# Side-chain swaps in a nanobody against SdaR

Our target was the sugar diacid utilization regulator SdaR, from Enterobacterales.

Target sequence: MIEVGSKVQPQRQIYYFREMAMLCLFRVLEDSYMVNFFINNVRQLLEHDSGEVLLDTLSSFIANNAEPGKTSLLLGIHRNTLTYRLQQIKKHIQLDPMVFTDLTQLAVSVHCYRRLNPRQSEWIDSLS

Starting nanobody, numbered sequentially: EVQLVESGGGLVQPGGSLRLSCAASGFYIQSNNTSWVRQAPGKGLEWIGYIDVVDNIKYNPSLKSLVTISRDNSKNTLYLQMNSLRAEDTATYYCATLLRDYSERLRVYWGQGTTVTVSS

A model of the two together, with the target as the first chain:
């Protein structure tokens, strides 16, 4: 049963063959103590008062191919607000979302966090 | 092999305190959400709280003033500190963790439980 999932987020979904390779990588990483390094990037961001907003912004930026115009449009914010938030992310975790290698690390961090930190509703359903 | 082993239960007088431990193996407790849950005799499961992978702790609001959850990552162990215990806190206390299986579904792994009895 394959419904599209052209990559849908978070966890919706059905994986295409190319996405299976990334899933295998994330599973290997998650079985390693090193995954905590990537989760720590998200934890540092979330310690900030507006950390949830910054994490959502970063997630959208990654999902929209790091295109500031598309990202600000889809978030419903002015481009200057997006620039400010990306600067706050850089300030708080010392990785620049506008630098490709830093954004690559951030993308792995966000993905591992989403996979390993299920929502409270999933806990409640599992306990029923 | 995933295992969770609770310890520290026993008989305690009303007003007393007790610290429960949940020793985990087969996974890193630092990287996974692990909860405390209890079941009083003849009652259903009551969720106590959990600590998530970014160290946020969520408590059942009705128990928040009575319990403290903590984690020691170097010992791969979760703790439940309970204070000012009452007879209604008599229960079997479990830890449980969510892990993804090979088919990518979340599965709950339970410990055997440790029994706390609050009685004069």
């Amino acid at each position: 049963m394959i419904e599209v999932g052209s990559k849908v987020q978070p966890q919706r979904q059905i994986y295409y063959f190319r996405e299976m390779a990334m899933l295998c990588l994330f599973r290997v990483l998650e079985d390693s103590y090193m995954v905590n390094f990537f989760i720590n990037n998200v934890r540092q961001l979330l310690e900030h008062d507006s950390g949830e907003v910054l994490l959502d912004t970063l997630s959208s930026f990654i999902a929209n191919n790091a295109e500031p115009g598309k990202t600000s449009l889809l978030l419903g914010i002015h481009r200057n607000t997006l620039t400010y938030r990306l600067q706050q992310i850089k300030k708080h975790i010392q990785l620049d979302p506008m630098v490709f290698t830093d954004l690559t690390q951030l993308a792995v961090s966000v993905h591992c966090y989403r996979r390993l930190n299920p929502r409270q509703s999933e806990w409640i359903d599992s306990l029923s | 092999e995933v295992q969770l082993v609770e310890s520290g239960g026993g008989l305690v007088q009303p007003g007393g305190s007790l610290r429960l431990s949940c020793a985990a193996s087969g996974f890193y407790i630092q990287s996974n959400n692990t909860s405390w849950v209890r079941q009083a005799p003849g009652k259903g499961l009551e969720w106590i709280g959990y600590i998530d992978v970014v160290d946020n702790i969520k408590y059942n609001p009705s128990l928040k003033s009575l319990v403290t959850i903590s984690r020691d990552n170097s010992k791969n162990t979760l703790y439940l500190q309970m204070n000012s215990l009452r007879a209604e806190d008599t229960a079997t206390y479990y830890c449980a963790t969510l892990l993804r299986d090979y088919s990518e579904r979340l599965r709950v792994y339970w410990g055997q439980g440790t029994t706390v009895t609050v009685s004069s």

Every structure and binding outcome here was predicted by computer rather than measured.

## Step 1: A96->E

We began with A96->E in the binder's CDR3, where alanine rested against target W123. The variant was predicted to perform far worse than the starting design, our running best, and it had no reliable pose. A larger, charged side chain probably fitted poorly against that aromatic ring.

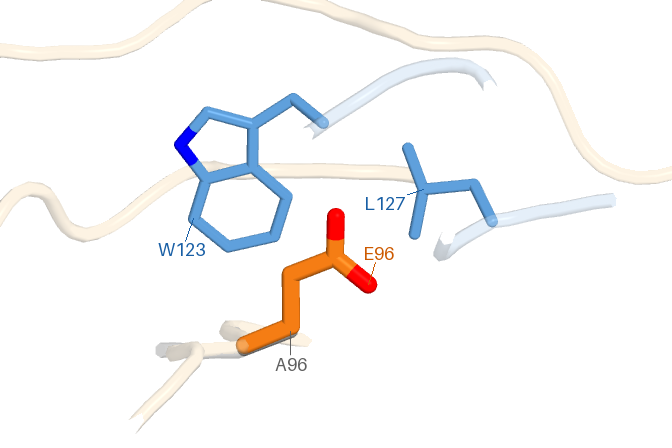
A96->E laid onto the earlier pose near target W123 and L127, with the old side chain gray, the new one orange and target residues blue. Dashes in these pictures mark polar contacts in a single prediction; a bond that most other predictions lack is treated as absent in the text.

## Step 2: E104->I

Next came E104->I, also in CDR3. The glutamate touched target L23 and formed salt bridges with R27 and R115. Following the swap, the binder was expected to bind more weakly, and its placement became uncertain. Isoleucine could offer packing, but presumably nothing to replace the charge pairing.

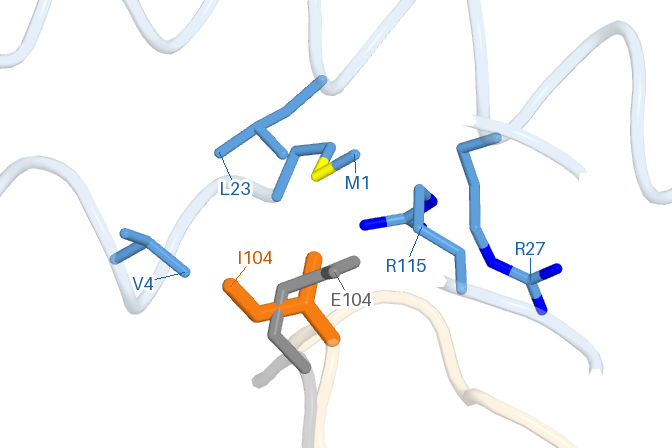
E104->I with target M1, V4, L23, R27 and R115.

## Step 3: E104->G

E104->G removed the side chain that met target L23, R27 and R115. Compared with the running best, this produced looser predicted binding, without a dependable pose. Since a bulky residue and a tiny one both fell short, the missing carboxylate was the likely common cause.

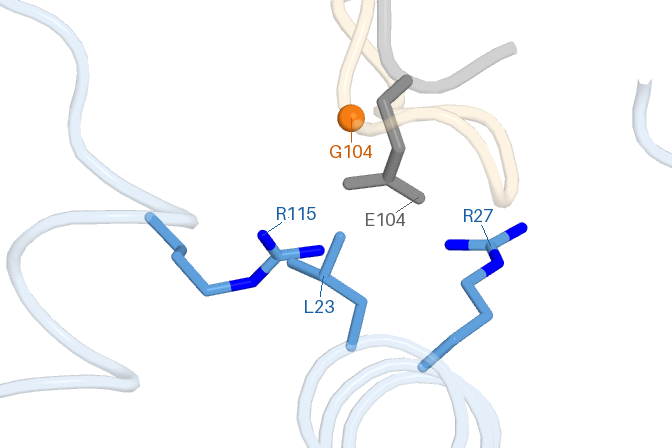
E104->G with target L23, R27 and R115.

## Step 4: D55->N and E104->V

Here D55->N neutralized a CDR2 aspartate paired with target R43, while E104->V replaced the glutamate facing target L23, R27 and R115. The model reported severely impaired binding and could not settle on a pose. Lost salt bridges were a plausible reason, though neither swap was tested alone. The starting design remained the running best.

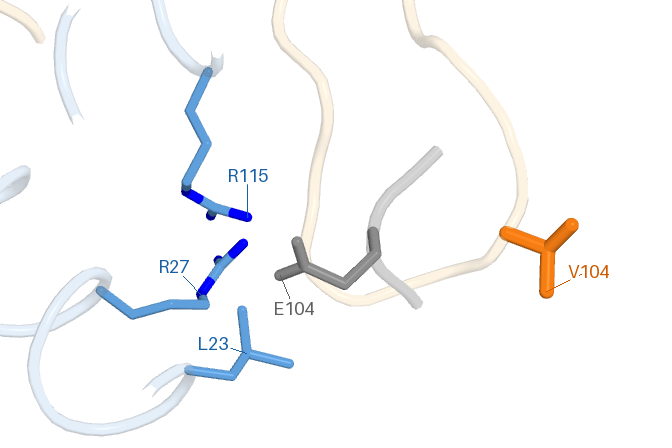
E104->V laid onto the earlier pose, with target L23, R27 and R115.

## Step 5: N32->R

In CDR1, N32->R replaced an asparagine that only grazed target L116. Against the target, this variant was predicted to perform better than the running best, and it was carried forward.

The arginine formed a salt bridge with target D31, hydrogen-bonded to the backbone of E30 and lay against L116. Its length and charged tip probably reached partners that asparagine could not. Other contacts adjusted too: binder W47 gained target I124, while binder L106 lost target P118.

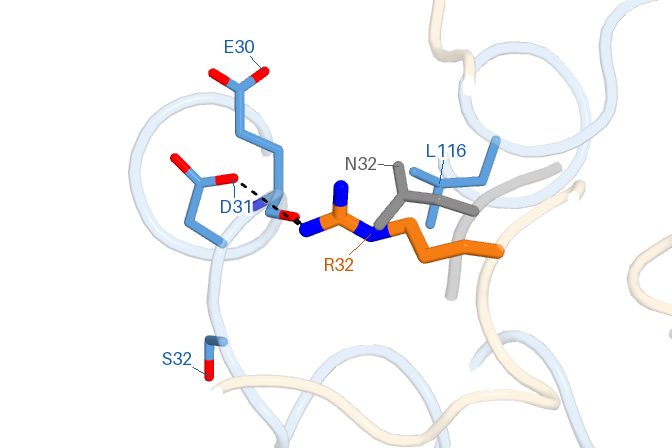
N32->R with target E30, D31, S32 and L116.

## Step 6: S31->G

Next door, S31->G removed a serine that sat against target N36. After this swap, the binder was expected to bind far more weakly, and no trustworthy pose emerged. Glycine may have both given up the contact and made CDR1 too flexible.

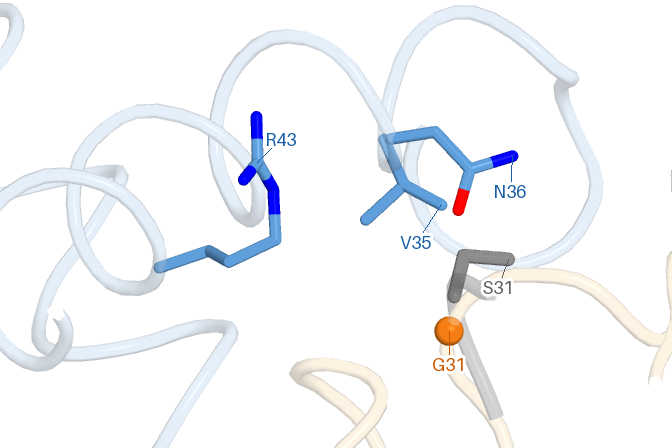
S31->G with target V35, N36 and R43.

## Step 7: A96->K and R100->G

Back in CDR3, A96->K came with R100->G. The alanine touched target W123; the arginine had a salt bridge to target E122 and a backbone hydrogen bond with R115. Together the swaps produced much looser modelled binding, with the pose unresolved. Lysine may have crowded W123, as suspected for glutamate, but the glycine could also have been responsible.

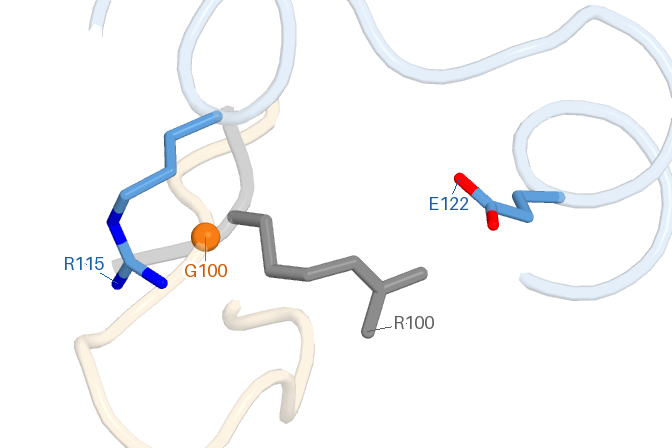
R100->G with target R115 and E122.

## Step 8: R32->K

R32->K kept the positive charge where arginine engaged target E30, D31 and L116. The model returned greatly impaired binding and no secure placement. Charge alone was apparently insufficient, perhaps because lysine lacks arginine's flat guanidinium group and its spread of hydrogen-bond donors.

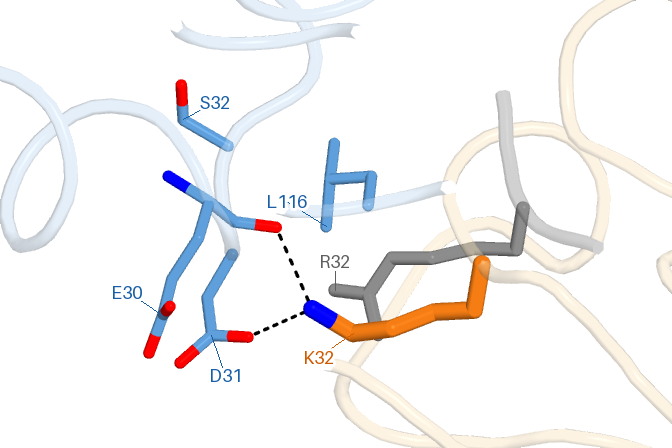
R32->K with target E30, D31, S32 and L116.

## Step 9: N33->L and S35->W

Still in CDR1, N33->L was paired with S35->W. The asparagine made hydrogen bonds with target L116, N117, P118 and W123, and the serine touched W123. This variant was predicted to perform far worse than the running best, and it could not be placed with confidence. Tryptophan's bulk or leucine's shape might have spoiled the fit around W123.

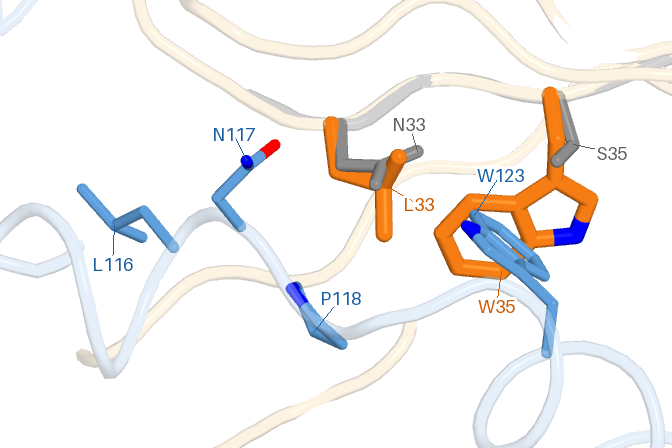
N33->L and S35->W laid onto the earlier pose, with target L116, N117, P118 and W123.

## Step 10: D52->F

In CDR2, D52->F replaced an aspartate lying against target N117. Following the swap, the binder was expected to bind more weakly, with its pose in doubt. A large nonpolar ring was probably a poor neighbor for that polar amide.

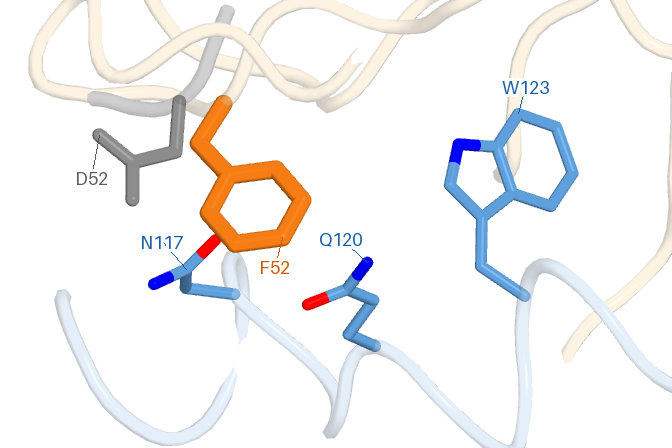
D52->F with target N117, Q120 and W123.

## Step 11: N56->R

Further along CDR2, N56->R changed a residue with no consistent target contact. Compared with the running best, it produced tighter predicted binding. The arginine made a salt bridge with target E52, which likely helped by extending the interface. It joined R32 in the running best.

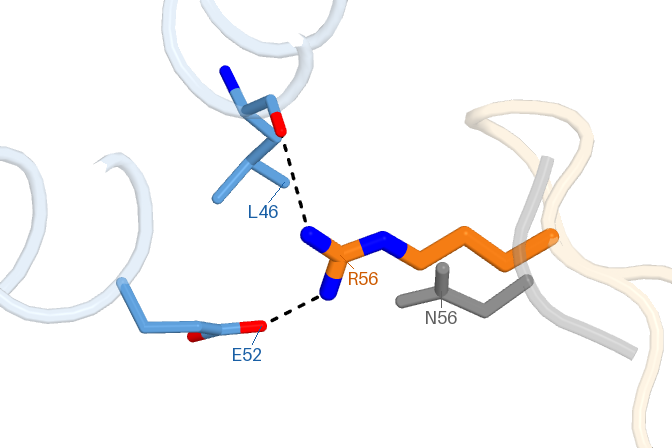
N56->R with target L46 and E52.

## Step 12: N33->I and S35->M

We returned to CDR1 for N33->I and S35->M. By now the asparagine touched and hydrogen-bonded to target N117, while the serine still met W123. The model reported greatly improved binding, and both swaps were kept.

Isoleucine nestled against target N117, P118 and W123, and methionine lay on W123. Binder W47 also gained a backbone hydrogen bond with target L127. Better hydrophobic packing probably outweighed the asparagine's lost hydrogen bond, though neither swap could be credited alone. The contrast with leucine and tryptophan suggested that shape mattered as well as hydrophobicity.

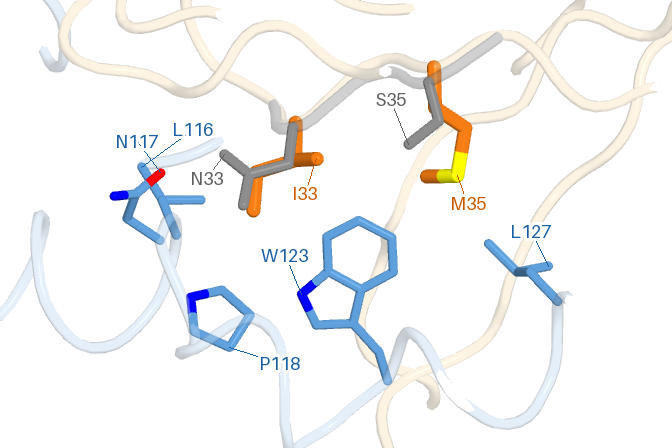
N33->I and S35->M with target L116, N117, P118, W123 and L127.

## Step 13: V53->W and R100->I

This step combined V53->W in CDR2 with R100->I in CDR3. The valine sat among target I39, Y113, L116 and N117, and the arginine made hydrogen bonds with target R27 and R115. The variant was predicted to perform far worse than the running best.

The pose moved. Tryptophan reached target V42 and L46 but left I39 and L116, isoleucine met R115 and P118, and some CDR1 packing disappeared. The large ring may have levered the binder out of position, although its effect was not separated from the isoleucine's.

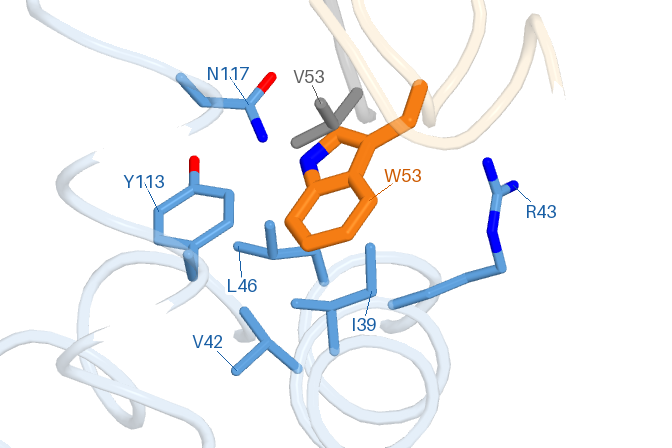
V53->W with the old binder laid onto the new pose, among target I39, V42, R43, L46, Y113 and N117.

## Step 14: R32->E

R32->E reversed the charge that faced target E30, D31 and L116. After this swap, the binder was expected to bind more weakly. Glutamate only brushed L116, and the links to E30 and D31 were gone, plausibly because this acidic patch repelled it.

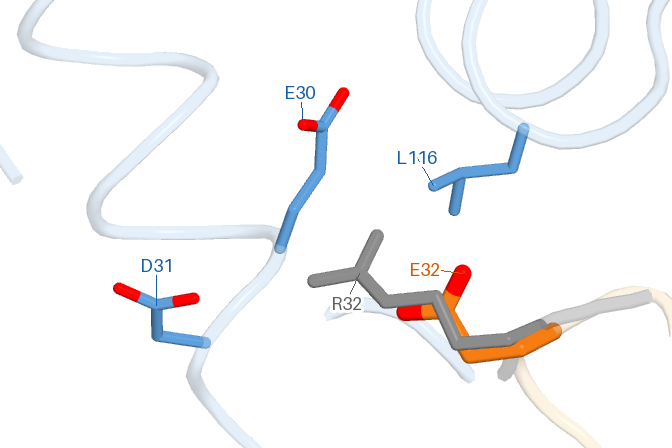
R32->E with target E30, D31 and L116.

## Step 15: Y28->F

Y28->F took the hydroxyl off a CDR1 ring that leaned on target S32 and Y33. It produced roughly equivalent predicted binding, and the running best kept tyrosine. Phenylalanine held the same contacts, so the hydroxyl seemed dispensable.

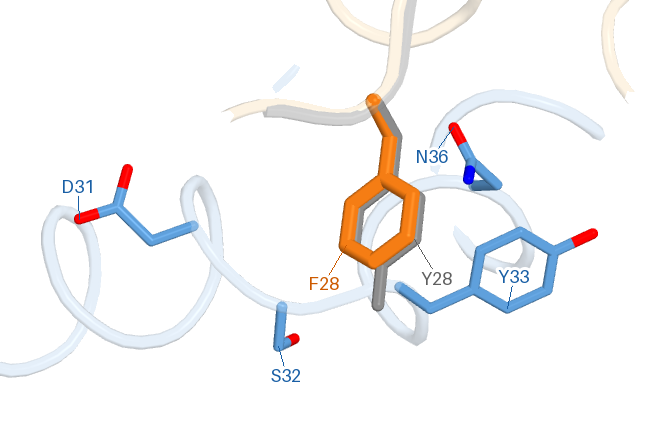
Y28->F with target D31, S32, Y33 and N36.

## Step 16: Y28->L

Y28->L exchanged that ring, still against target S32 and Y33, for a branched side chain. The model indicated impaired binding. Leucine kept target Y33 but lost S32, and binder Q30, R32 and V37 also lost some packing. A broad aromatic face probably covered this surface better.

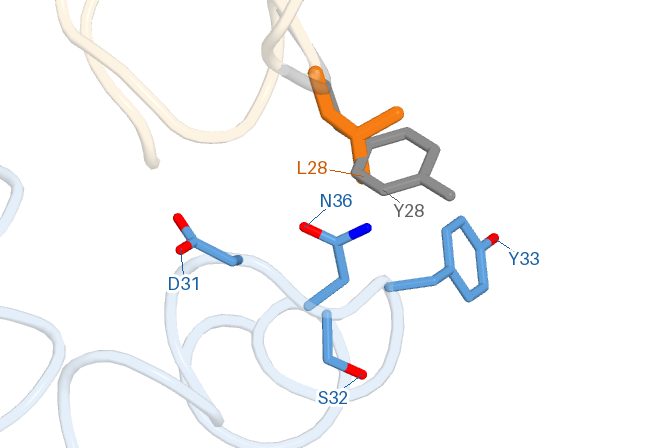
Y28->L with target D31, S32, Y33 and N36.

## Step 17: V53->F and R56->H

In CDR2, V53->F came with R56->H. The valine packed among target I39, Y113, L116 and N117, while the arginine touched target L46 and paired with E52. Against the target, this variant was predicted to perform far worse than the running best.

Phenylalanine gained target V42 and lost L116, and histidine found no lasting partner. The binder shifted, gaining CDR3 contacts while losing some in CDR1. Crowding at position 53, the missing salt bridge or both could have been the cause.

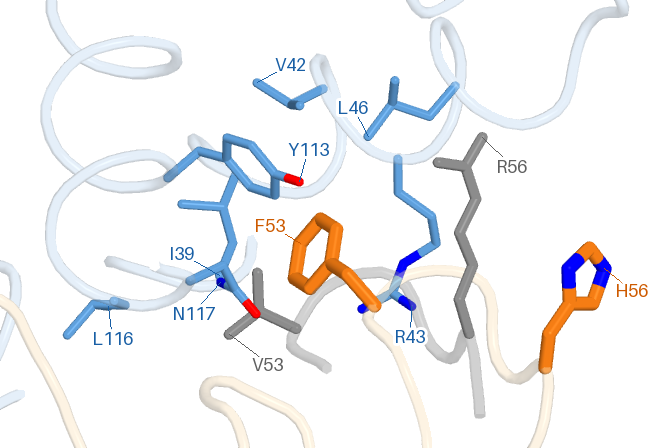
V53->F and R56->H with target I39, V42, R43, L46, Y113, L116 and N117.

## Step 18: D55->K

D55->K reversed the charge of the CDR2 aspartate that touched target R43 and formed a salt bridge with it. The model reported essentially unaltered binding, and the running best kept aspartate. Lysine still lay against R43 despite their like charges, and binder V53 lost its backbone hydrogen bond to that residue. The contacts did not explain this tolerance.

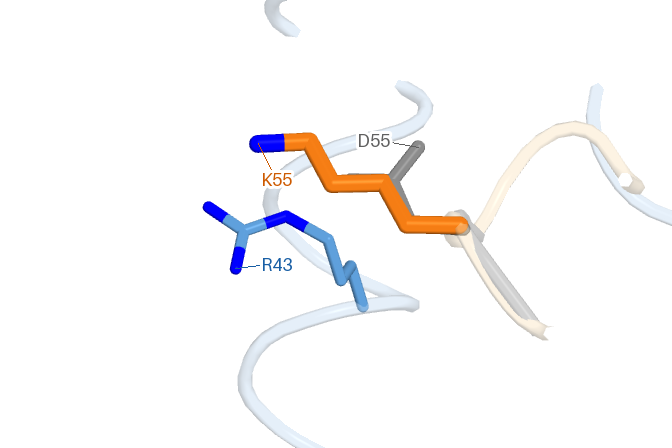
D55->K with target R43.

## What the predictions favored

The best design carried N32->R, N33->I, S35->M and N56->R. Its predicted binding was far better than the start's, with a confidently modelled interface.

Final sequence: EVQLVESGGGLVQPGGSLRLSCAASGFYIQSRITMWVRQAPGKGLEWIGYIDVVDRIKYNPSLKSLVTISRDNSKNTLYLQMNSLRAEDTATYYCATLLRDYSERLRVYWGQGTTVTVSS

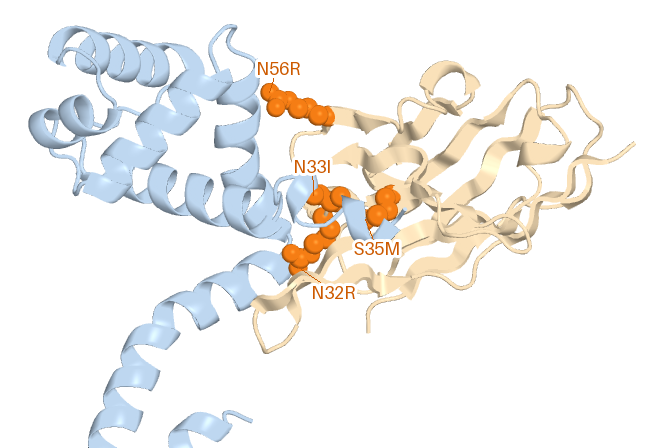
The final complex, with the target pale blue, the binder pale orange and side chains that differ from the start as orange spheres.

So what did SdaR want from a binder? Around target P118 and W123, the predictions favored medium-sized hydrophobic side chains, namely binder I33 and M35 together. Nearby, the binder's framework residues V37, L45, W47 and W110 covered target L127, though none was varied.

They also favored well-placed charges: binder R32 for target D31, binder R56 for target E52, and binder E104 for target R27 and R115. Elsewhere on the binder, they preferred an aromatic ring at 28, serine over glycine at 31 and aspartate over phenylalanine at 52, while accepting either charge at 55.

The predictions argued against lysine or glutamate at binder position 32, a long charged residue at 96 and losing the acid at 104. They also suggested avoiding bulky aromatics at 35 and 53 and keeping arginine at 100, although that evidence came only from paired swaps.